Target, a RelE/ParE family toxin from a type II toxin-antitoxin system of an unclassified Acinetobacter: MNDTYQVVYSIEAEQDLVEILVYGIQTWGEVQAESFYLDMQSKIETLKTQPHRVCEKQLSNGRKVRDFMLLDTPYRAPFIIDQKKQQVIILRILRTERIFKD

Starting binder, a nanobody, numbered sequentially along its chain: QVQLVESGGGLVQAGGSLRLSCAASGFTDGQYITWWYRQAPGKEREWVAAIENVGGQTWYADSVKGRFTISRDNAKNTVYLQMNSLKPEDTAVYYCNVYQISRTGPLSSYWGQGTQVTVSA

Modelled complex:
């Protein structure tokens, strides 16, 4: 039996989404920016099921996160799992080369 | 249901000013980004300015910087575009668009009907 998790974006990840959308509209126009945003969000939504498939890694401050690479995009989404609430919490949405800091 | 109503368009001489309004209703709590776009006859729609409801950060296209100001009245749930030093090339139908960004759901997008701005030489 596979549990379903609610995917929730942190305030910081929400702001990252704003910046990604604005950058896309400025760069490609609204149609392509909307399409890219929805595609990226669709990939993040796959974490509703089996989010433990993404292994934990330890940050330099000792915290553990799971670093979900968004295939065919230049972004990754570090997240944590709250088992009590059955939530996947997206911490940030970052360009792949950017170092995540809490 | 979400509704956006633009107003404030009209005919004005070059160098003049207009203020457009985008009145929103039916939105729930959350983060919204309101955009003004314009489309001149025979041209592709282009973004003009944007404002987010949280923090009030703004963005402007290079073609309007220093002439246009986007602002928000939270009490009226209305976004304004103050257009100064208007030029004939500003002639277009102006549309407001709102993206709703949700911490738990998909991106939503809403468009108004448009308001005509005509700037005569």
């Amino acid at each position: 039996m596979n549990d379903t998790y609610q995917v929730v974006y942190s305030i910081e990840a929400e702001q990252d989404l704003v910046e990604i959308l604005v950058y896309g509209i400025q760069t490609w126009g609204e149609v392509q920016a909307e399409s890219f945003y929805l595609d990226m969000q669709s990939k993040i939504e796959t974490l509703k099921t089996q989010p433990h498939r993404v292994c934990e890694k330890q940050l330099s401050n000792g915290r553990k996160v799971r670093d979900f690479m968004l295939l065919d995009t230049p972004y990754r989404a570090p997240f944590i799992i709250d088992q009590k609430k059955q939530q996947v919490i997206i911490l940030r949405i970052l360009r792949t080369e950017r170092i995540f800091k809490d | 249901q979400v509704q956006l109503v633009e107003s404030g368009g009209g005919l004005v001489q070059a160098g003049g000013s207009l203020r457009l309004s985008c009145a929103a209703s039916g939105f729930t709590d959350g983060q919204y980004i309101t955009w003004w776009y314009r489309q001149a006859p025979g041209k592709e729609r282009e973004w003009v300015a944007a404002i987010e409801n949280v923090g009030g950060q703004t963005w402007y296209a290079d073609s309007v910087k220093g002439r246009f100001t986007i602002s928000r009245d939270n009490a009226k749930n209305t976004v304004y575009l103050q257009m100064n030093s208007l030029k004939p090339e500003d002639t277009a139908v102006y549309y407001c668009n709102v993206y709703q960004i949700s911490r738990t759901g998909p991106l939503s997008s809403y468009w108004g009907q448009g308001t005509q701005v005509t700037v005569s030489a």

The site is largely helical. It combines the target's hydrophobic L17, V18, L21, V22, I25 and Y37 with its acidic E14, E30 and E34, and includes a strand carrying Y9. All structures and binding outcomes here are computed, not measured. Every mutation is in the binder, and each mutant is built on the current lead, initially the starting nanobody.

## Mutant 1

How would binding shift with Q31N, I101Y, L107D and S109A?

Result: It would probably weaken greatly. No reliable complex is predicted. In CDR3, I101 had touched target L17 and V18, and L107 target L21 and Y37. Added bulk and charge may suit this greasy surface poorly, but no single mutation can be blamed.

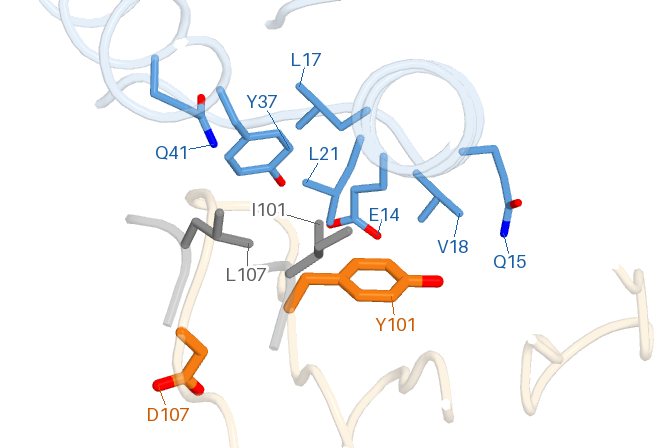
I101Y and L107D near target L17, V18, L21 and Y37, with old side chains gray, new ones orange and target residues blue. In every panel, a dashed line is a polar contact in that particular model; the text follows the consensus of the predictions, so the two can differ.

## Mutant 2

Is the I101S, S109T mutant predicted to bind worse?

Result: Yes, worse. The small, polar S101 only grazes the target where isoleucine lay against its L17 and V18, a plausible cost. T109, like serine, just brushes target E34. Binder Q31 and Y99 also lose hydrogen bonds.

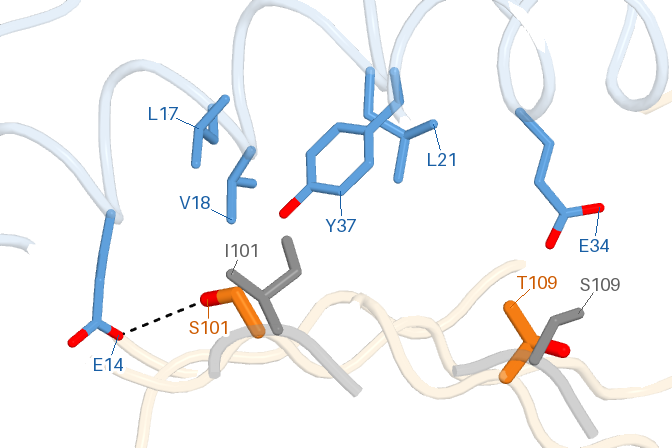
I101S and S109T with target L17, V18 and E34.

## Mutant 3

Would S109D be a step backward?

Result: Yes, predicted binding worsens sharply. The model finds no dependable binding arrangement. S109 sits at the edge of target E34, so an aspartate there probably brings like charges together.

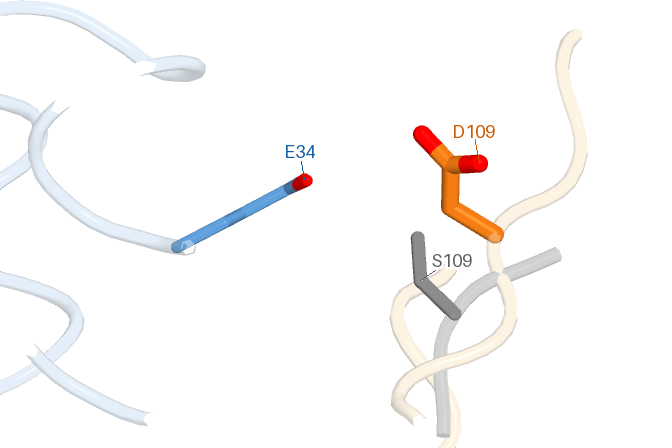
S109D beside target E34.

## Mutant 4

Which word fits the predicted binding of P106Y: stronger or weaker?

Result: Stronger. Both side chains merely skim target Q41, so direct contact does not explain the gain. Removing proline may let CDR3 settle differently: the binder's G105 backbone gains a hydrogen bond to target Y37, although Q31 and R103 lose bonds elsewhere. This becomes the current lead.

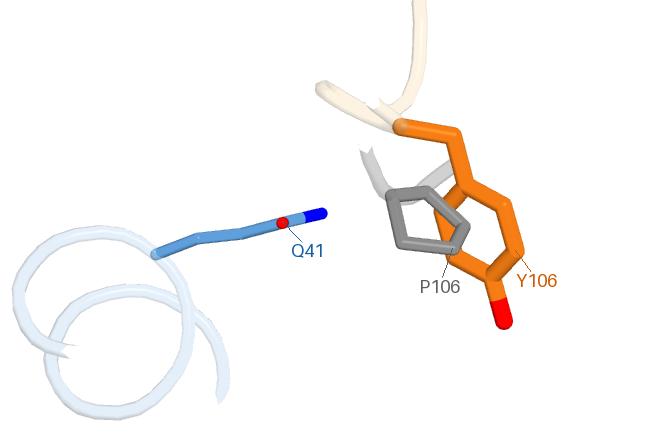
P106Y beside target Q41.

## Mutant 5

Is the binder improved by Q31R and G55E?

Result: It appears so, in the prediction. In CDR1, Q31 only leaned on target E14. R31 forms a salt bridge with it, hydrogen-bonds to target Q15 and reaches V18. Position 55 in CDR2 makes no lasting contact, so arginine is the likelier contributor, though it is not tested alone. Both mutations carry forward.

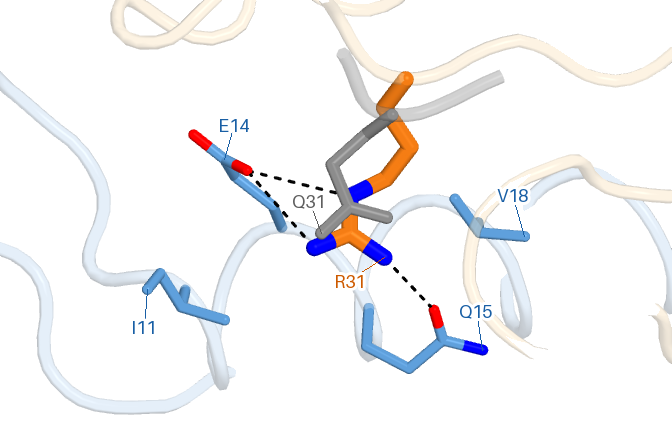
Q31R with target E14, Q15 and V18.

## Mutant 6

What would R31N, I33N, Y99F and S109T do to binding?

Result: It would likely weaken greatly. N31 gives up arginine's contacts, F99 cannot hydrogen-bond to target E34, and T109 drifts off the surface. N33 still meets target V18, but sets a polar group against a hydrophobic one. Any of these could contribute.

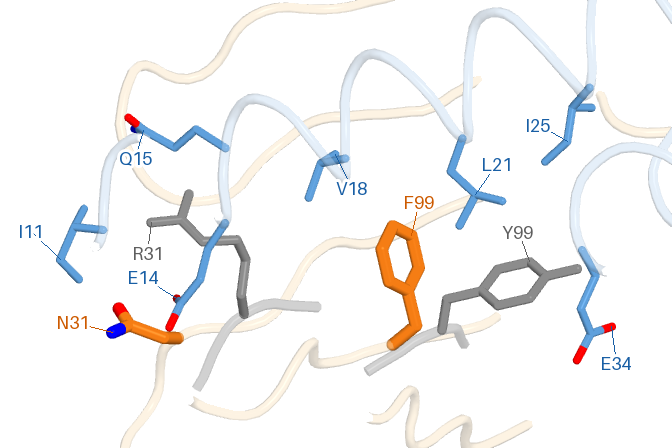
Y99F and R31N with target E14, Q15, L21 and E34.

## Mutant 7

Is Y99F alone expected to bind worse?

Result: Yes, worse. This CDR3 ring stays against target L21 and I25, but without its hydroxyl it loses the hydrogen bond to target E34. That suggests position 99 benefits from a hydrogen-bond donor.

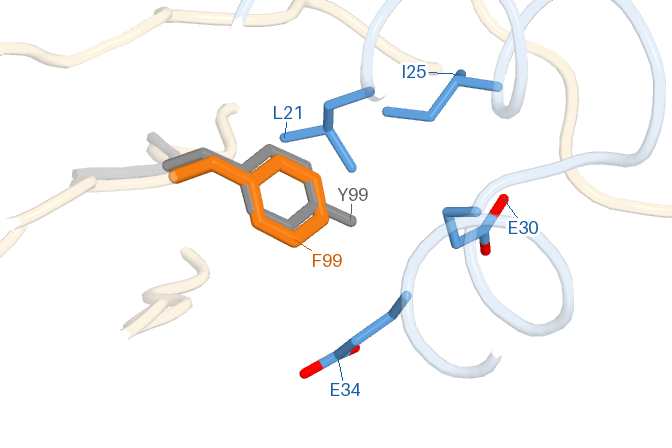
Y99F with target L21, I25 and E34.

## Mutant 8

Would Y32E, I33V, Y106P and S109K set the binder back?

Result: Yes, modelled binding worsens. The loss comes despite new salt bridges from K109 to target E30 and E34. Position 32 stays clear of the target, and V33 keeps the contact with target V18. Restoring proline is a reasonable suspect, since it reverses the gain of mutant 4.

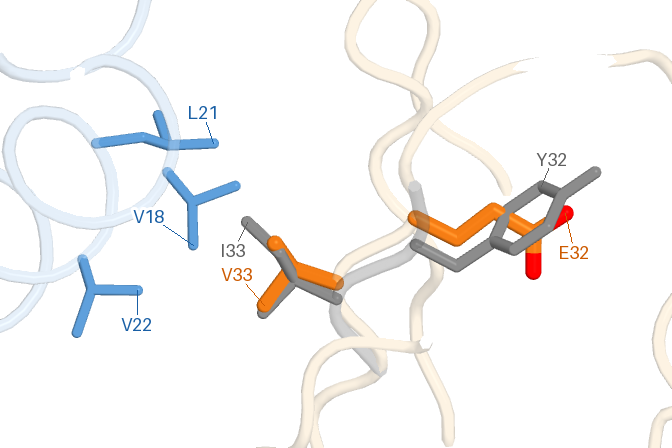
I33V and Y32E with target V18, L21 and V22.

## Mutant 9

With N53D, Y99H, Y106V and S109K, is predicted binding stronger or weaker?

Result: Stronger. K109 again pairs with target E30 and E34, this time without proline at 106. H99 gives up target I25 but keeps L21 and the hydrogen bond to E34. V106 only grazes target Q41, D53 makes no regular contact, and binder R31 loses its salt bridge. The lysine's charge probably helps, but credit belongs to the set, which becomes the current lead.

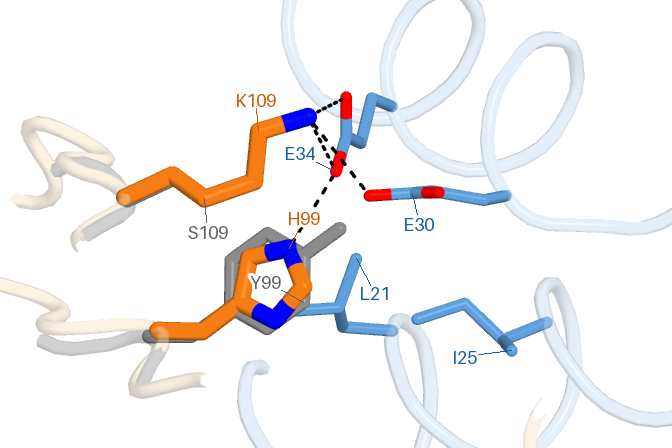
Y99H and S109K with target L21, I25, E30 and E34.

## Mutant 10

Do W35L, W59L, I101T and T104Y improve the binder?

Result: It appears not; predicted binding falls steeply. L35 loses target V22, and T101 loses target L17 and V18. L59 retains target V22 and Y104 reaches the strand at Q6 and V8, but the thinner hydrophobic cover may outweigh this. Binder H99 also loses its bond to target E34, and binder E52 nears the like-charged target E19.

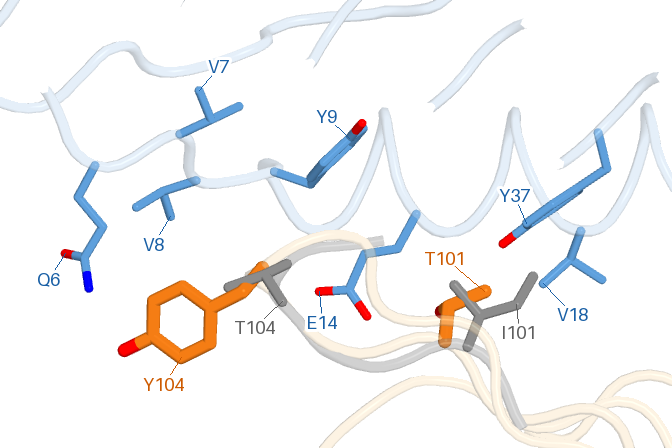
T104Y and I101T with target Q6, V8, V18 and Y37.

## Mutant 11

How would binding respond to I33V and G56L?

Result: It would probably not shift. V33 keeps target V18 and adds V22, so a slightly smaller hydrophobic side chain seems sufficient. Position 56 in CDR2 has no stable contact either way. The current lead stays.

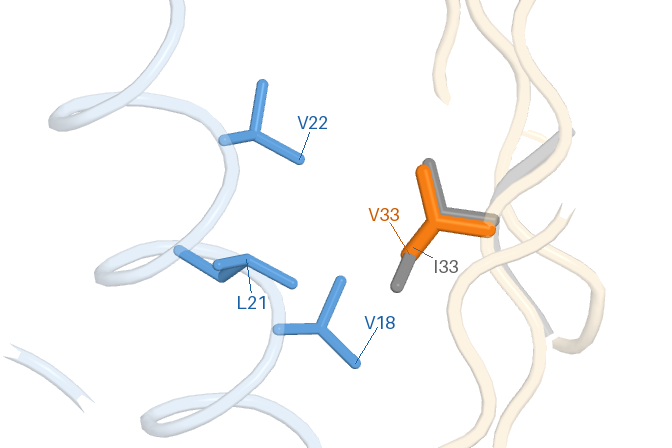
I33V with target V18, L21 and V22.

## Mutant 12

Is T28S predicted to bind worse?

Result: No, about equally. Neither side chain at this CDR1 position engages the target, so removing a methyl group probably matters little. The mutation is not kept.

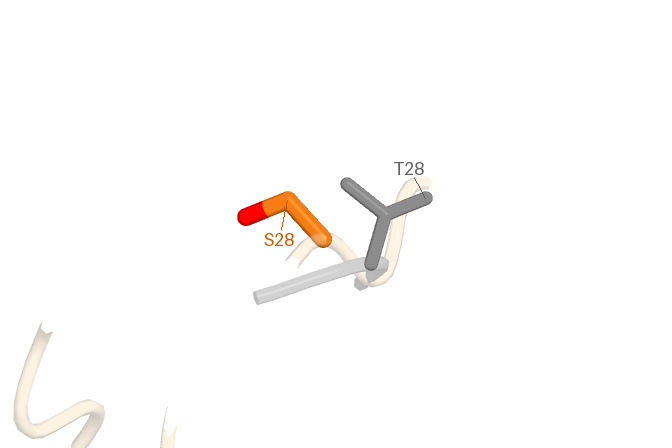
T28S, with no target residue near enough to draw.

## Mutant 13

Would R31G, Q57R, T104S and L107V be a step backward?

Result: Yes, a large one in the model. G31 lacks arginine's hydrogen bond to target Q15 and its contact with V18. V107 still touches target Y37, but binder I101 no longer does, and S104 remains peripheral. A new salt bridge from R57 to target E19 does not rescue the combination.

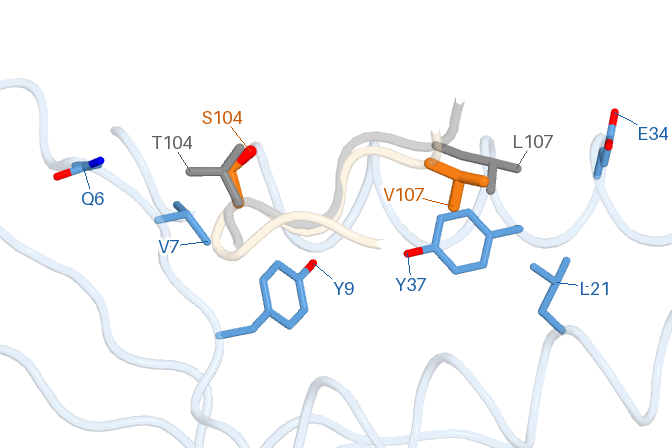
T104S and L107V with target Y9, L21 and Y37.

## Mutant 14

Is binding predicted to be stronger or weaker with R31N, W59F, T104L and L107I?

Result: Much weaker. The contacts do not readily explain this. N31 hydrogen-bonds to target E14 instead of Q15, while F59, L104 and I107 all find target surface. Losing arginine's charge may matter, as may binder E52 approaching target E19.

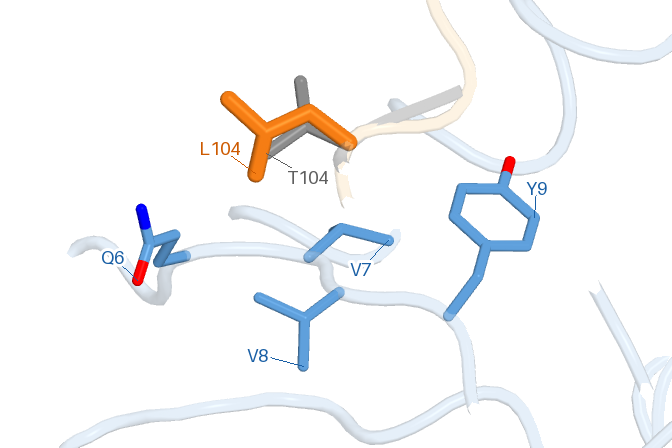
T104L with target Q6, V7, V8 and Y9.

## Mutant 15

Does Y32R improve the binder?

Result: It appears not; predicted binding is about unchanged. Neither side chain settles against the target. Positive charge seems to offer little without an acidic partner in reach, and the current lead stays.

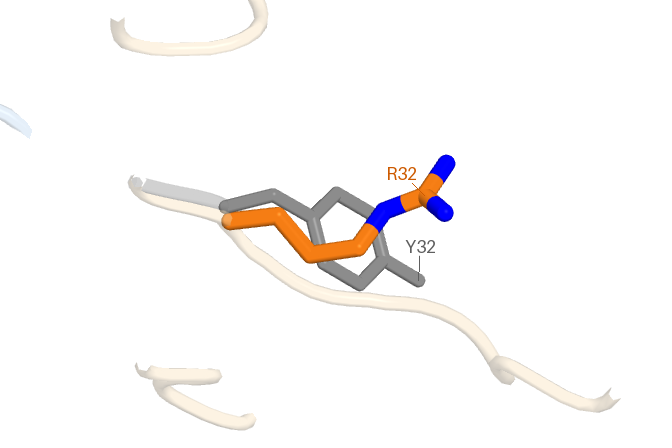
Y32R, with no target residue near enough to draw.

## Mutant 16

How would binding shift with Y32E and I33V?

Result: It would probably hold steady. E32 stays out of contact, and V33 touches target V18 and V22. The pair is not kept, but its neutrality here supports the suspicion that proline hurt mutant 8.

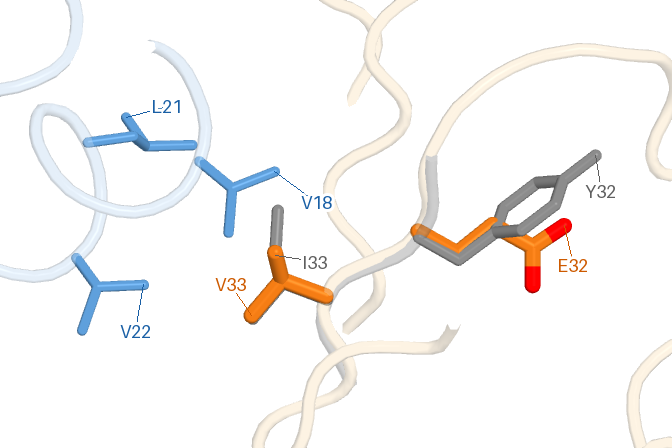
I33V and Y32E with target V18, L21 and V22.

## Mutant 17

Is the I101V, R103G, V106F, L107Y mutant expected to bind worse?

Result: Yes, far worse. V101 loses target L17 and V18, and G103 trades the backbone pairing with target Y9 for a bond to E14. F106 is out of contact, while Y107 spreads across target E34, Y37 and L38. Binder H99 and G105 lose their hydrogen bonds too, suggesting that CDR3 is displaced.

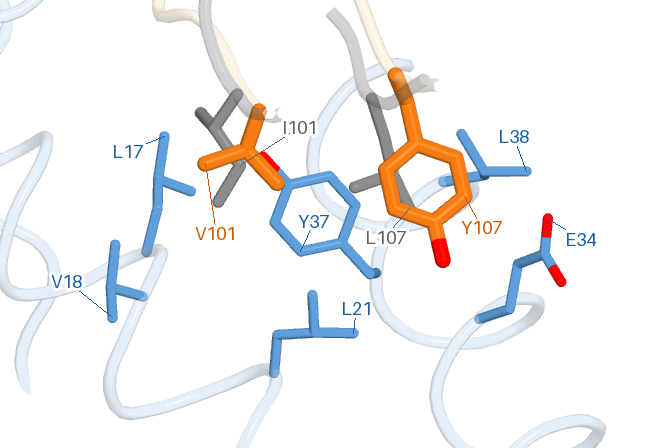
L107Y and I101V with target L17, V18, E34, Y37 and L38.

## Mutant 18

Would T104L and G105T set the binder back?

Result: Yes, predicted binding worsens. Contacts do not account for it: T105 keeps the backbone bond to target Y37 and touches Y9 and L17, and both new residues hydrogen-bond to target Q41. Perhaps the loop needs glycine's flexibility, though neither mutation is tested alone.

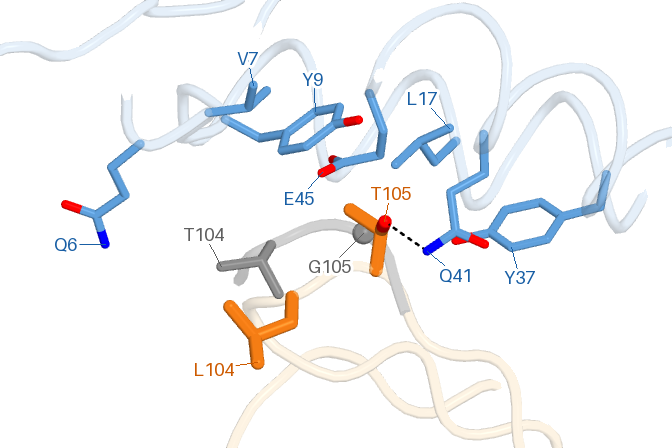
G105T and T104L with target Y9, L17, Y37 and Q41.

## What the target favors

The best design is mutant 9, predicted to bind far better than the start. It carries Q31R, N53D, G55E, Y99H, P106V and S109K.

Final sequence: QVQLVESGGGLVQAGGSLRLSCAASGFTDGRYITWWYRQAPGKEREWVAAIEDVEGQTWYADSVKGRFTISRDNAKNTVYLQMNSLKPEDTAVYYCNVHQISRTGVLSKYWGQGTQVTVSA

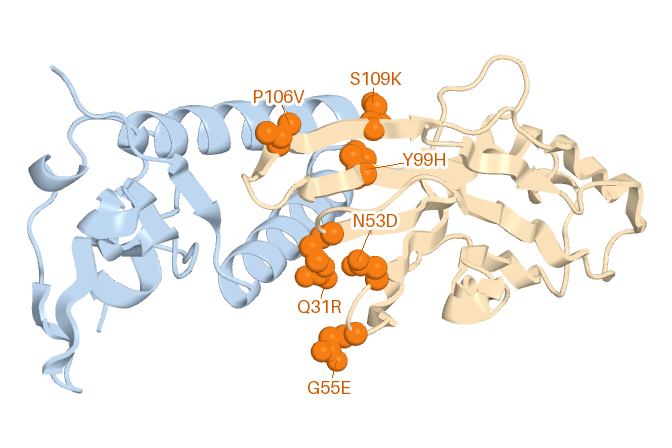
The final complex, target pale blue and binder pale orange, with side chains that differ from the start as orange spheres.

The predictions favor hydrophobic cover over the target's helices. Binder I101 spans target L17, V18 and Y37, and L107 also meets Y37. Binder W35, W47 and W59 together cover target V22, I25 and Q26, while isoleucine or valine at 33 serves for target V18.

Around this core, they favor positive charges and hydrogen-bond donors facing the target's acids: R31 by target E14 and Q15, histidine or tyrosine at 99 for target E34, and K109 between target E30 and E34. Framework R45 also pairs with target E30. The binder's backbone contributes through R103, bonded to target Y9, and G105, bonded to target Y37.

The clearest things to avoid are aspartate at 109, phenylalanine at 99 and proline at 106. Shrinking I101 or replacing R31 always accompanies weaker predicted binding, though only in combination with other mutations. Positions 28, 32 and 56 tolerate the changes tried, and extra contacts alone do not ensure a better prediction.